# Side-chain swaps in a nanobody designed against ribosomal protein L30

The target was 50S ribosomal protein L30 from Gemmatimonadota.

Target sequence: MARNPVVGRQGPGHRAATIPAESEAKTLDVRQTRSSIGHPDTMRRTLRALGIRHHQQTVRVTNTESIRGMLYKVRHLIEVTPA

Starting nanobody, numbered sequentially along the chain: QVQLQESGGGLVMTGGSLRLSCAVSGRTSDINIVAWFRQAPGKEREFVSGMSWIIDFTYSADSVKDRFTISRDKTKNTVYLQMNSLKPEDTAVYYCAAKRFGGILSFPEPEAYSYWGQGTQVTVSS

Structure prediction before any mutation:
Amino acid sequence: MARNPVVGRQGPGHRAATIPAESEAKTLDVRQTRSSIGHPDTMRRTLRALGIRHHQQTVRVTNTESIRGMLYKVRHLIEVTPA
Amino acid sequence: QVQLQESGGGLVMTGGSLRLSCAVSGRTSDINIVAWFRQAPGKEREFVSGMSWIIDFTYSADSVKDRFTISRDKTKNTVYLQMNSLKPEDTAVYYCAAKRFGGILSFPEPEAYSYWGQGTQVTVSS
Repeated sequence: MARNPVVGRQGPGHRAATIPAESEAKTLDVRQTRSSIGHPDTMRRTLRALGIRHHQQTVRVTNTESIRGMLYKVRHLIEVTPA
Repeated sequence: QVQLQESGGGLVMTGGSLRLSCAVSGRTSDINIVAWFRQAPGKEREFVSGMSWIIDFTYSADSVKDRFTISRDKTKNTVYLQMNSLKPEDTAVYYCAAKRFGGILSFPEPEAYSYWGQGTQVTVSS
């Protein structure tokens, strides 16, 4: 059983995460839902800086301007929910 | 595990500059953020400036963002705080702190930081 290592492109059904407004939630749960393989090193390092080391891992972050900037950089690879 | 040692504090006149250093040693692979906090007598410890240990990203408190710059020398595992246009209200003990991975990711909250240095005094005279 051979697997094709090619990471699929972001299809029409895959959308960037919506990051709740700061007024909506003070803290957020962030989960990596898409593989970082085939993406720029800056995106992989941003996931690591958020504390995400594994696909499907969830981390909790404060909903501040600085962290929202990091989330935006990886928005196509994550899911963000109010915590 | 992780040791932090601040240096570079001292007495400086209003309008002057200082550069603080924080030597970071030990298990540095555990570190996510390094930041500077300060505490003036009778006041709460407050966030000054922080940086990711992982990516080129910094965040500074509004009161200092146009005067203070945080940076790192990766070859020495040293974090700096360049303080320009100093004011008497910048007088405080300055602390270097490090946040390890795990827990809530937050830059300004001192409770998020696991490792603290002993502090270095900065005094800005009129």

All structures and effects on binding described here were computed, and none was tested by experiment.

## 1. N32→T

Binder N32, in CDR1, formed a hydrogen bond to the backbone of target A49. The N32→T variant was compared with the starting design, which served as the reference, and its predicted binding was far worse. It could not be placed reliably on the target. Threonine is shorter and branched, so its hydroxyl may not have reached the backbone as the amide did.

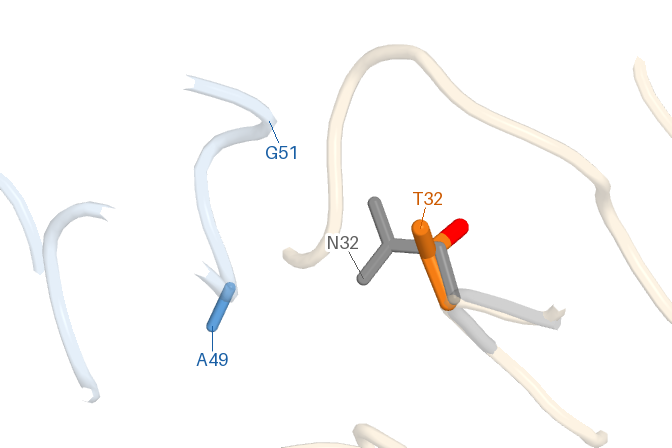
N32→T overlaid on the reference pose near target A49 and G51, with the old side chain gray, the new one orange and target residues blue. Dashes in these pictures mark polar contacts in a single prediction; some don't hold up in repeat predictions, and the text doesn't count them.

## 2. S106→G

Binder S106, in CDR3, rested against target T62. Introducing S106→G was predicted to weaken binding. Glycine only grazed target T62 and I67, and losing the side chain probably removed some packing while loosening the loop.

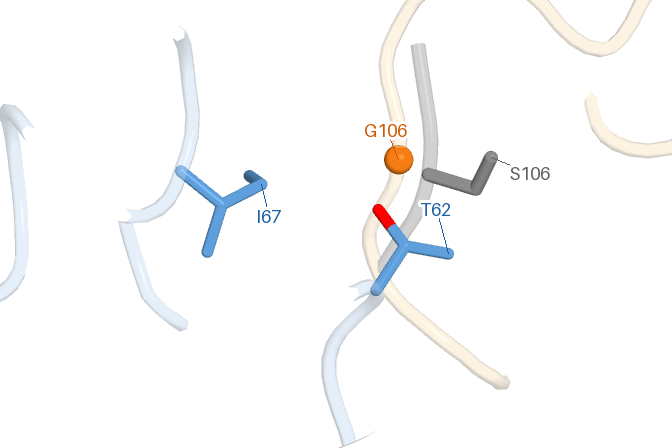
S106→G with target T62 and I67.

## 3. F101→N

In CDR3, binder F101 lay against target R48 and G51. With F101→N, the nanobody was expected to be a looser partner. Asparagine merely brushed target R53, although binder L105 gained contact with target M70. A small polar group probably could not cover the surface that the ring had occupied.

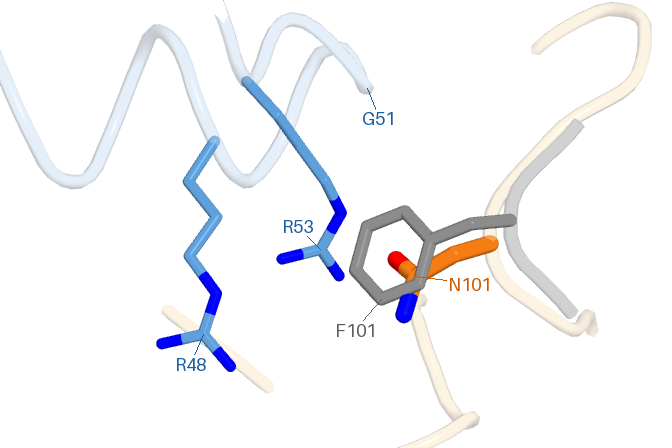
F101→N with target R48, G51 and R53.

## 4. F101→R/I104→F/P108→S

All these swaps fell in CDR3, where F101 touched target R48 and G51, I104 touched target R60 and V61, and P108 had no steady contact. Together they made the nanobody bind far worse in the prediction, and no dependable complex emerged. Positive charge near target R48, a bulkier residue at 104 or the loss of proline's rigidity could each have contributed.

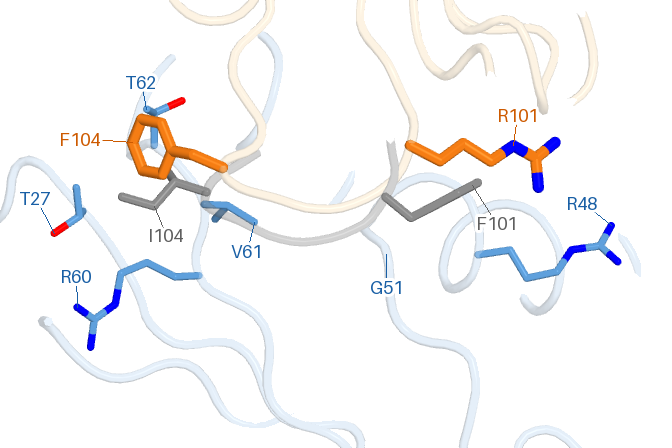
F101→R/I104→F with target R48, G51, R60, V61 and T62.

## 5. N32→Y/Y59→L/L105→D

Binder N32 bonded to the target A49 backbone, and Y59, in CDR2, touched target S66. Binder L105, in CDR3, nestled against target L50, V61 and I67, while its backbone hydrogen-bonded to target R60 and T62. The combination was computed to be severely detrimental, leaving the binding position uncertain. Burying aspartate among hydrophobic residues was a plausible cause, but its effect was not isolated.

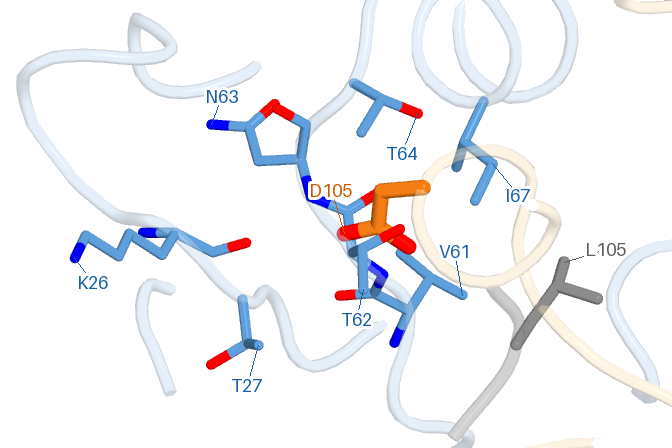
L105→D overlaid on the reference pose near target V61, T62 and I67.

## 6. L105→P

This trial changed only binder L105, with its hydrophobic packing and its backbone bonds to the target strand at R60 and T62. The prediction for L105→P was far worse binding, with no credible docking arrangement. Proline lacks a backbone NH and restricts the chain's shape, so it probably disrupted the strand pairing as well as the packing.

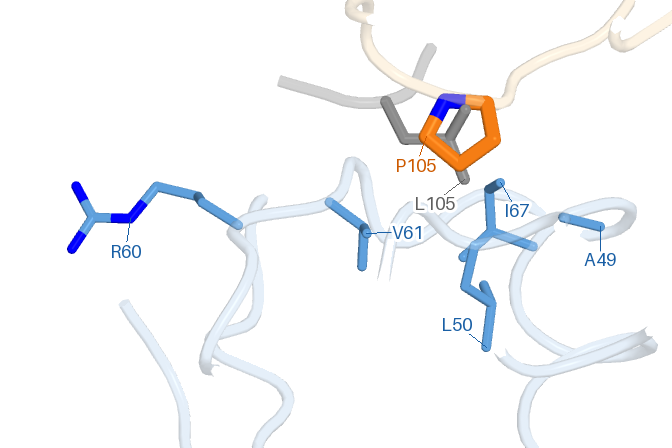
L105→P with target L50, R60, V61 and I67.

## 7. Y59→D

Binder Y59 leaned on S66, in a target helix. Against the reference, the Y59→D variant was judged better in predicted binding and became the new reference. Aspartate kept the contact and added a hydrogen bond to S66, suggesting that a short acceptor suited this hydroxyl. Binder F57 also gained contact with target G69, and binder I54 traded its backbone hydrogen bond to target R45 for packing.

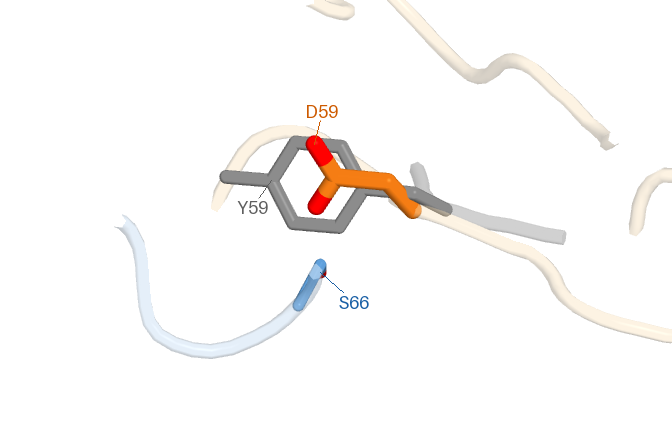
Y59→D with target S66.

## 8. L105→I

In the new reference, binder L105 still sat among target L50, V61 and I67. Binding was expected to weaken with L105→I. Isoleucine retained the backbone bonds to target R60 and T62 and the packing against L50 and V61, but lost I67. Because the two residues are isomers, the site appeared to favor leucine's shape as well as its hydrophobicity.

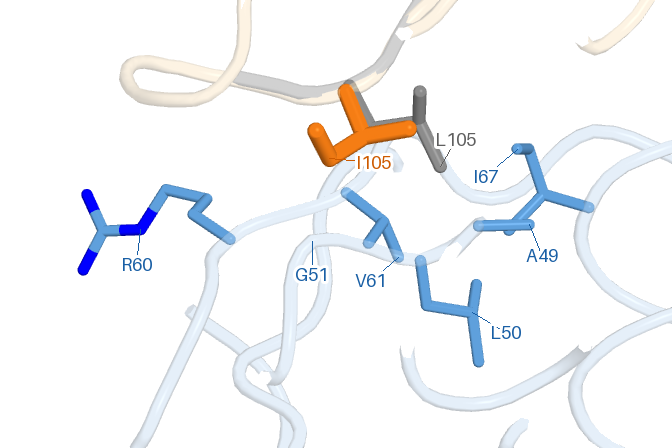
L105→I with target L50, R60, V61 and I67.

## 9. D59→F/I104→L/S106→I

Binder D59 hydrogen-bonded to target S66, I104 lay along target R60 and V61, and S106 touched target T62. These swaps yielded a far looser predicted partner, whose placement was unreliable. Phenylalanine could not keep the side-chain hydrogen bond, and the other swaps may have crowded the target strand, but their effects could not be separated.

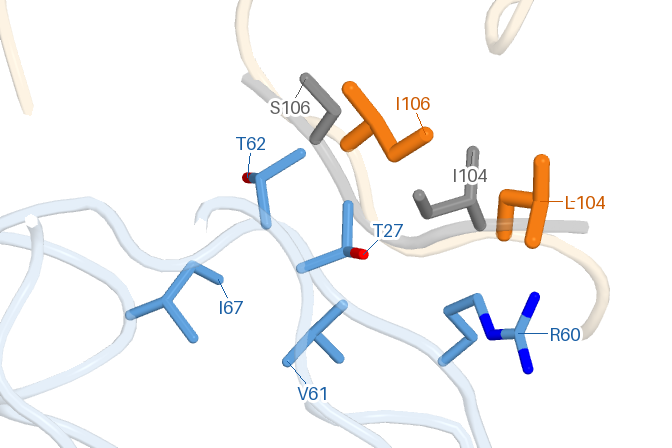
I104→L/S106→I with target R60, V61, T62 and I67.

## 10. F107→L

Binder F107, in CDR3, packed against target I67. F107→L left modeled binding about the same, and the reference was kept. Leucine made only glancing contact with I67, while binder I54 regained its backbone bond to target R45 and binder F57 lost target G69. A smaller hydrophobic residue thus seemed tolerable, possibly helped by these shifts.

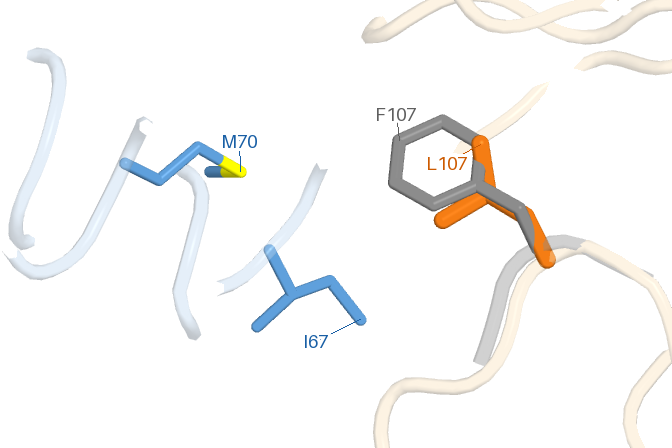
F107→L with target I67 and M70.

## 11. F57→Y/L105→H/S106→N

In CDR2, binder F57 covered target S66, G69 and M70. Binder L105 filled the hydrophobic site by target L50, V61 and I67, and S106 met target T62. The predicted effect of the combination was strongly detrimental, and no trustworthy complex was obtained. Polar histidine may have fitted poorly in leucine's place, though the other swaps could also have been responsible.

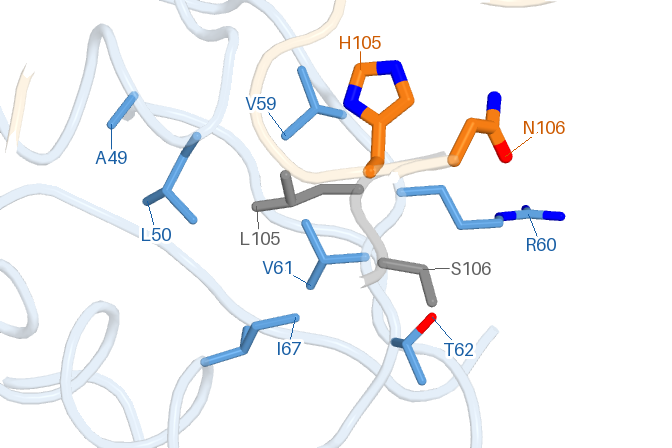
L105→H/S106→N with target L50, R60, V61, T62 and I67.

## 12. N32→R

Binder N32 still supplied its hydrogen bond to the target A49 backbone. For N32→R, the computed result was far worse binding, without a well-defined position on the target. Arginine can donate hydrogen bonds, but it is long and brings positive charge to an arginine-rich surface. Together with the threonine result, this suggested a need for asparagine's particular reach and geometry.

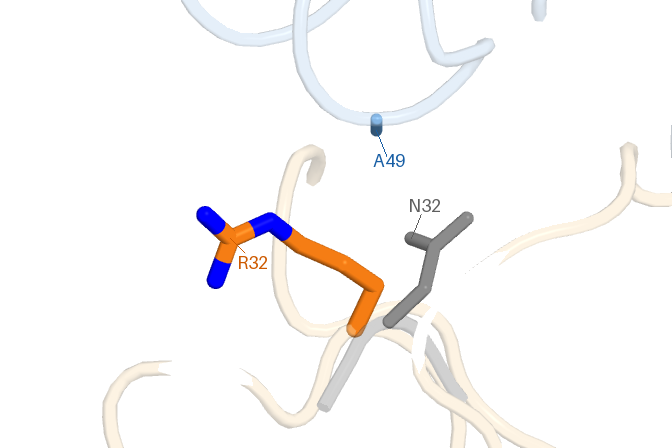
N32→R overlaid on the reference pose near target A49.

## 13. F57→I

The ring of binder F57 spanned target S66, G69 and M70. The F57→I variant was predicted to bind better than the reference and replaced it. Isoleucine packed only against M70. A compact aliphatic side chain may have fitted the methionine more comfortably, but the reduced contacts did not themselves explain the gain.

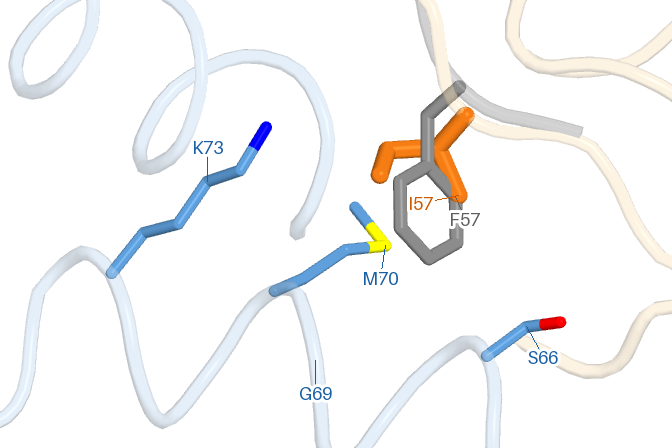
F57→I with target S66, G69, M70 and K73.

## 14. S52→M/F101→Y/I104→T

Binder S52, in CDR2, scarcely reached target A49. Binder F101 lay on target R48 and G51, and I104 on target R60 and V61. Introducing these swaps was predicted to improve binding, and all were carried into the reference.

Methionine packed against target M70, tyrosine against target A49 and G51, and threonine kept the contacts with R60 and V61. Elsewhere, binder I54 lost its packing with target R45, binder I55 lost target T46, and binder D59 lost its hydrogen bond to target S66. Added hydrophobic cover over M70, with a ring retained at 101 and branching at 104, may have outweighed these losses, but no single swap could be credited.

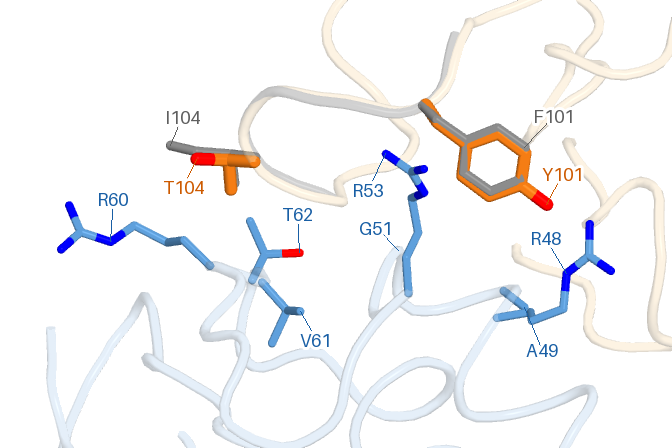
F101→Y/I104→T with target R48, A49, G51, R60 and V61.

## 15. I57→F/G103→E/T104→Q

Binder I57 touched target M70. In CDR3, G103 skimmed target R60, and T104 packed against target R60 and V61. The variant was expected to be a far looser partner.

Phenylalanine contacted target G69 and M70, and glutamate hardly engaged R60 despite its opposite charge. Glutamine kept R60 and hydrogen-bonded to target T62 but lost V61, while binder I55 regained target T46. Reversing the favorable swap at 57, losing glycine's flexibility and giving up V61 could all have contributed.

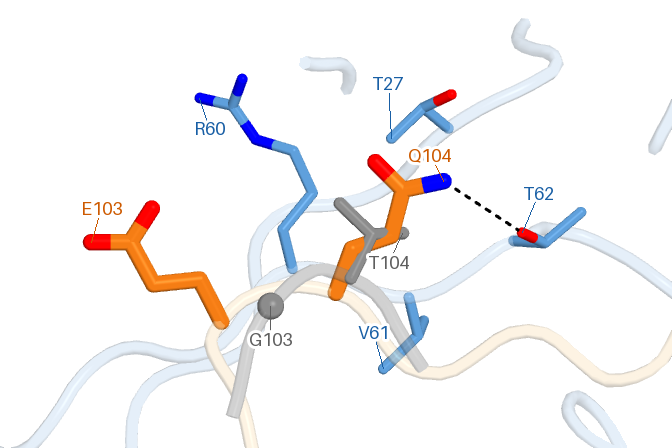
G103→E/T104→Q with target R60, V61 and T62.

## 16. F107→N

Binder F107 remained against target I67. F107→N made modeled binding far worse, and the nanobody could no longer be positioned with confidence. Since leucine had been tolerated, the likely problem was a small polar group where a hydrophobic one was needed, either to cover I67 or to support the loop.

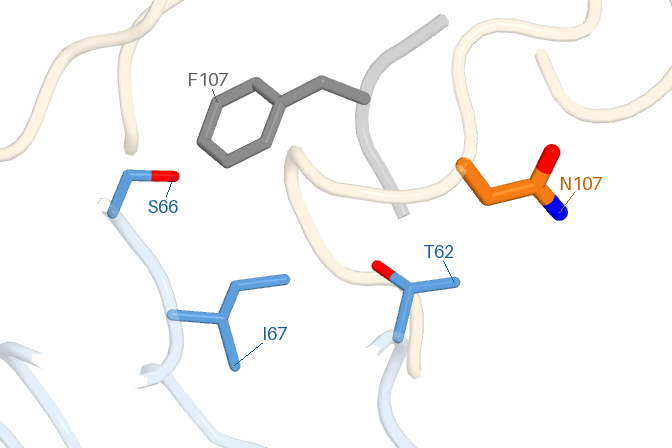
F107→N overlaid on the reference pose near target T62, S66 and I67.

## 17. Y101→A

Binder Y101 lay across target A49 and G51. The computed effect of Y101→A was detrimental. Alanine made only faint contact with target R53, although binder I55 recovered target T46. As with asparagine at this position, the loss of a broad ring surface was the likely cause.

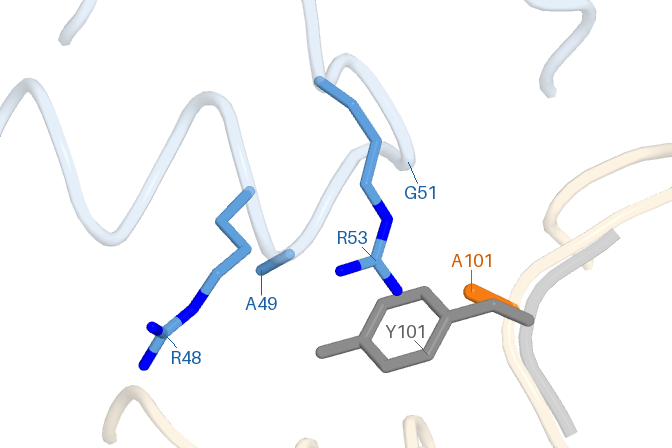
Y101→A with target R48, A49, G51 and R53.

## The final design and what the target favored

The best design came from trial 14 and carried S52→M/F57→I/Y59→D/F101→Y/I104→T. It was predicted to bind far better than the starting nanobody, with a confidently modeled interface.

Final sequence: QVQLQESGGGLVMTGGSLRLSCAVSGRTSDINIVAWFRQAPGKEREFVSGMMWIIDITDSADSVKDRFTISRDKTKNTVYLQMNSLKPEDTAVYYCAAKRYGGTLSFPEPEAYSYWGQGTQVTVSS

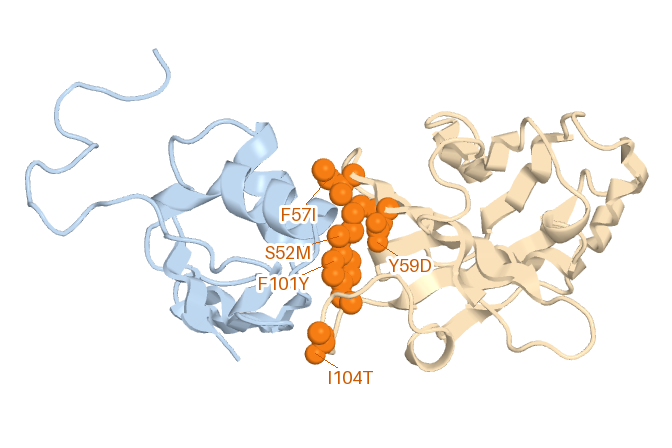
The final complex, with the target pale blue, the binder pale orange and side chains that differ from the start shown as orange spheres.

The predictions favored a CDR3 that paired its backbone with the target strand at R60 and T62 and set L105 among target L50, V61, I67 and M70. Around it, they favored an aromatic residue at binder position 101, serine over glycine at 106, and phenylalanine or leucine at 107. Isoleucine and threonine both appeared workable at 104. In CDR1, N32 was preferred for bonding to the target A49 backbone.

In CDR2, the predictions favored isoleucine over phenylalanine at 57 and aspartate over tyrosine at 59, beside target S66. Binder M52 joined I55 and I57 over target M70, though its own benefit was not isolated. Binder I54 and I55 covered the target helix around R45, R48 and A49 but were never varied.

On these predictions, the changes to avoid were threonine or arginine at binder position 32, small side chains at 101, proline or even isoleucine at 105, and a polar residue such as asparagine at 107.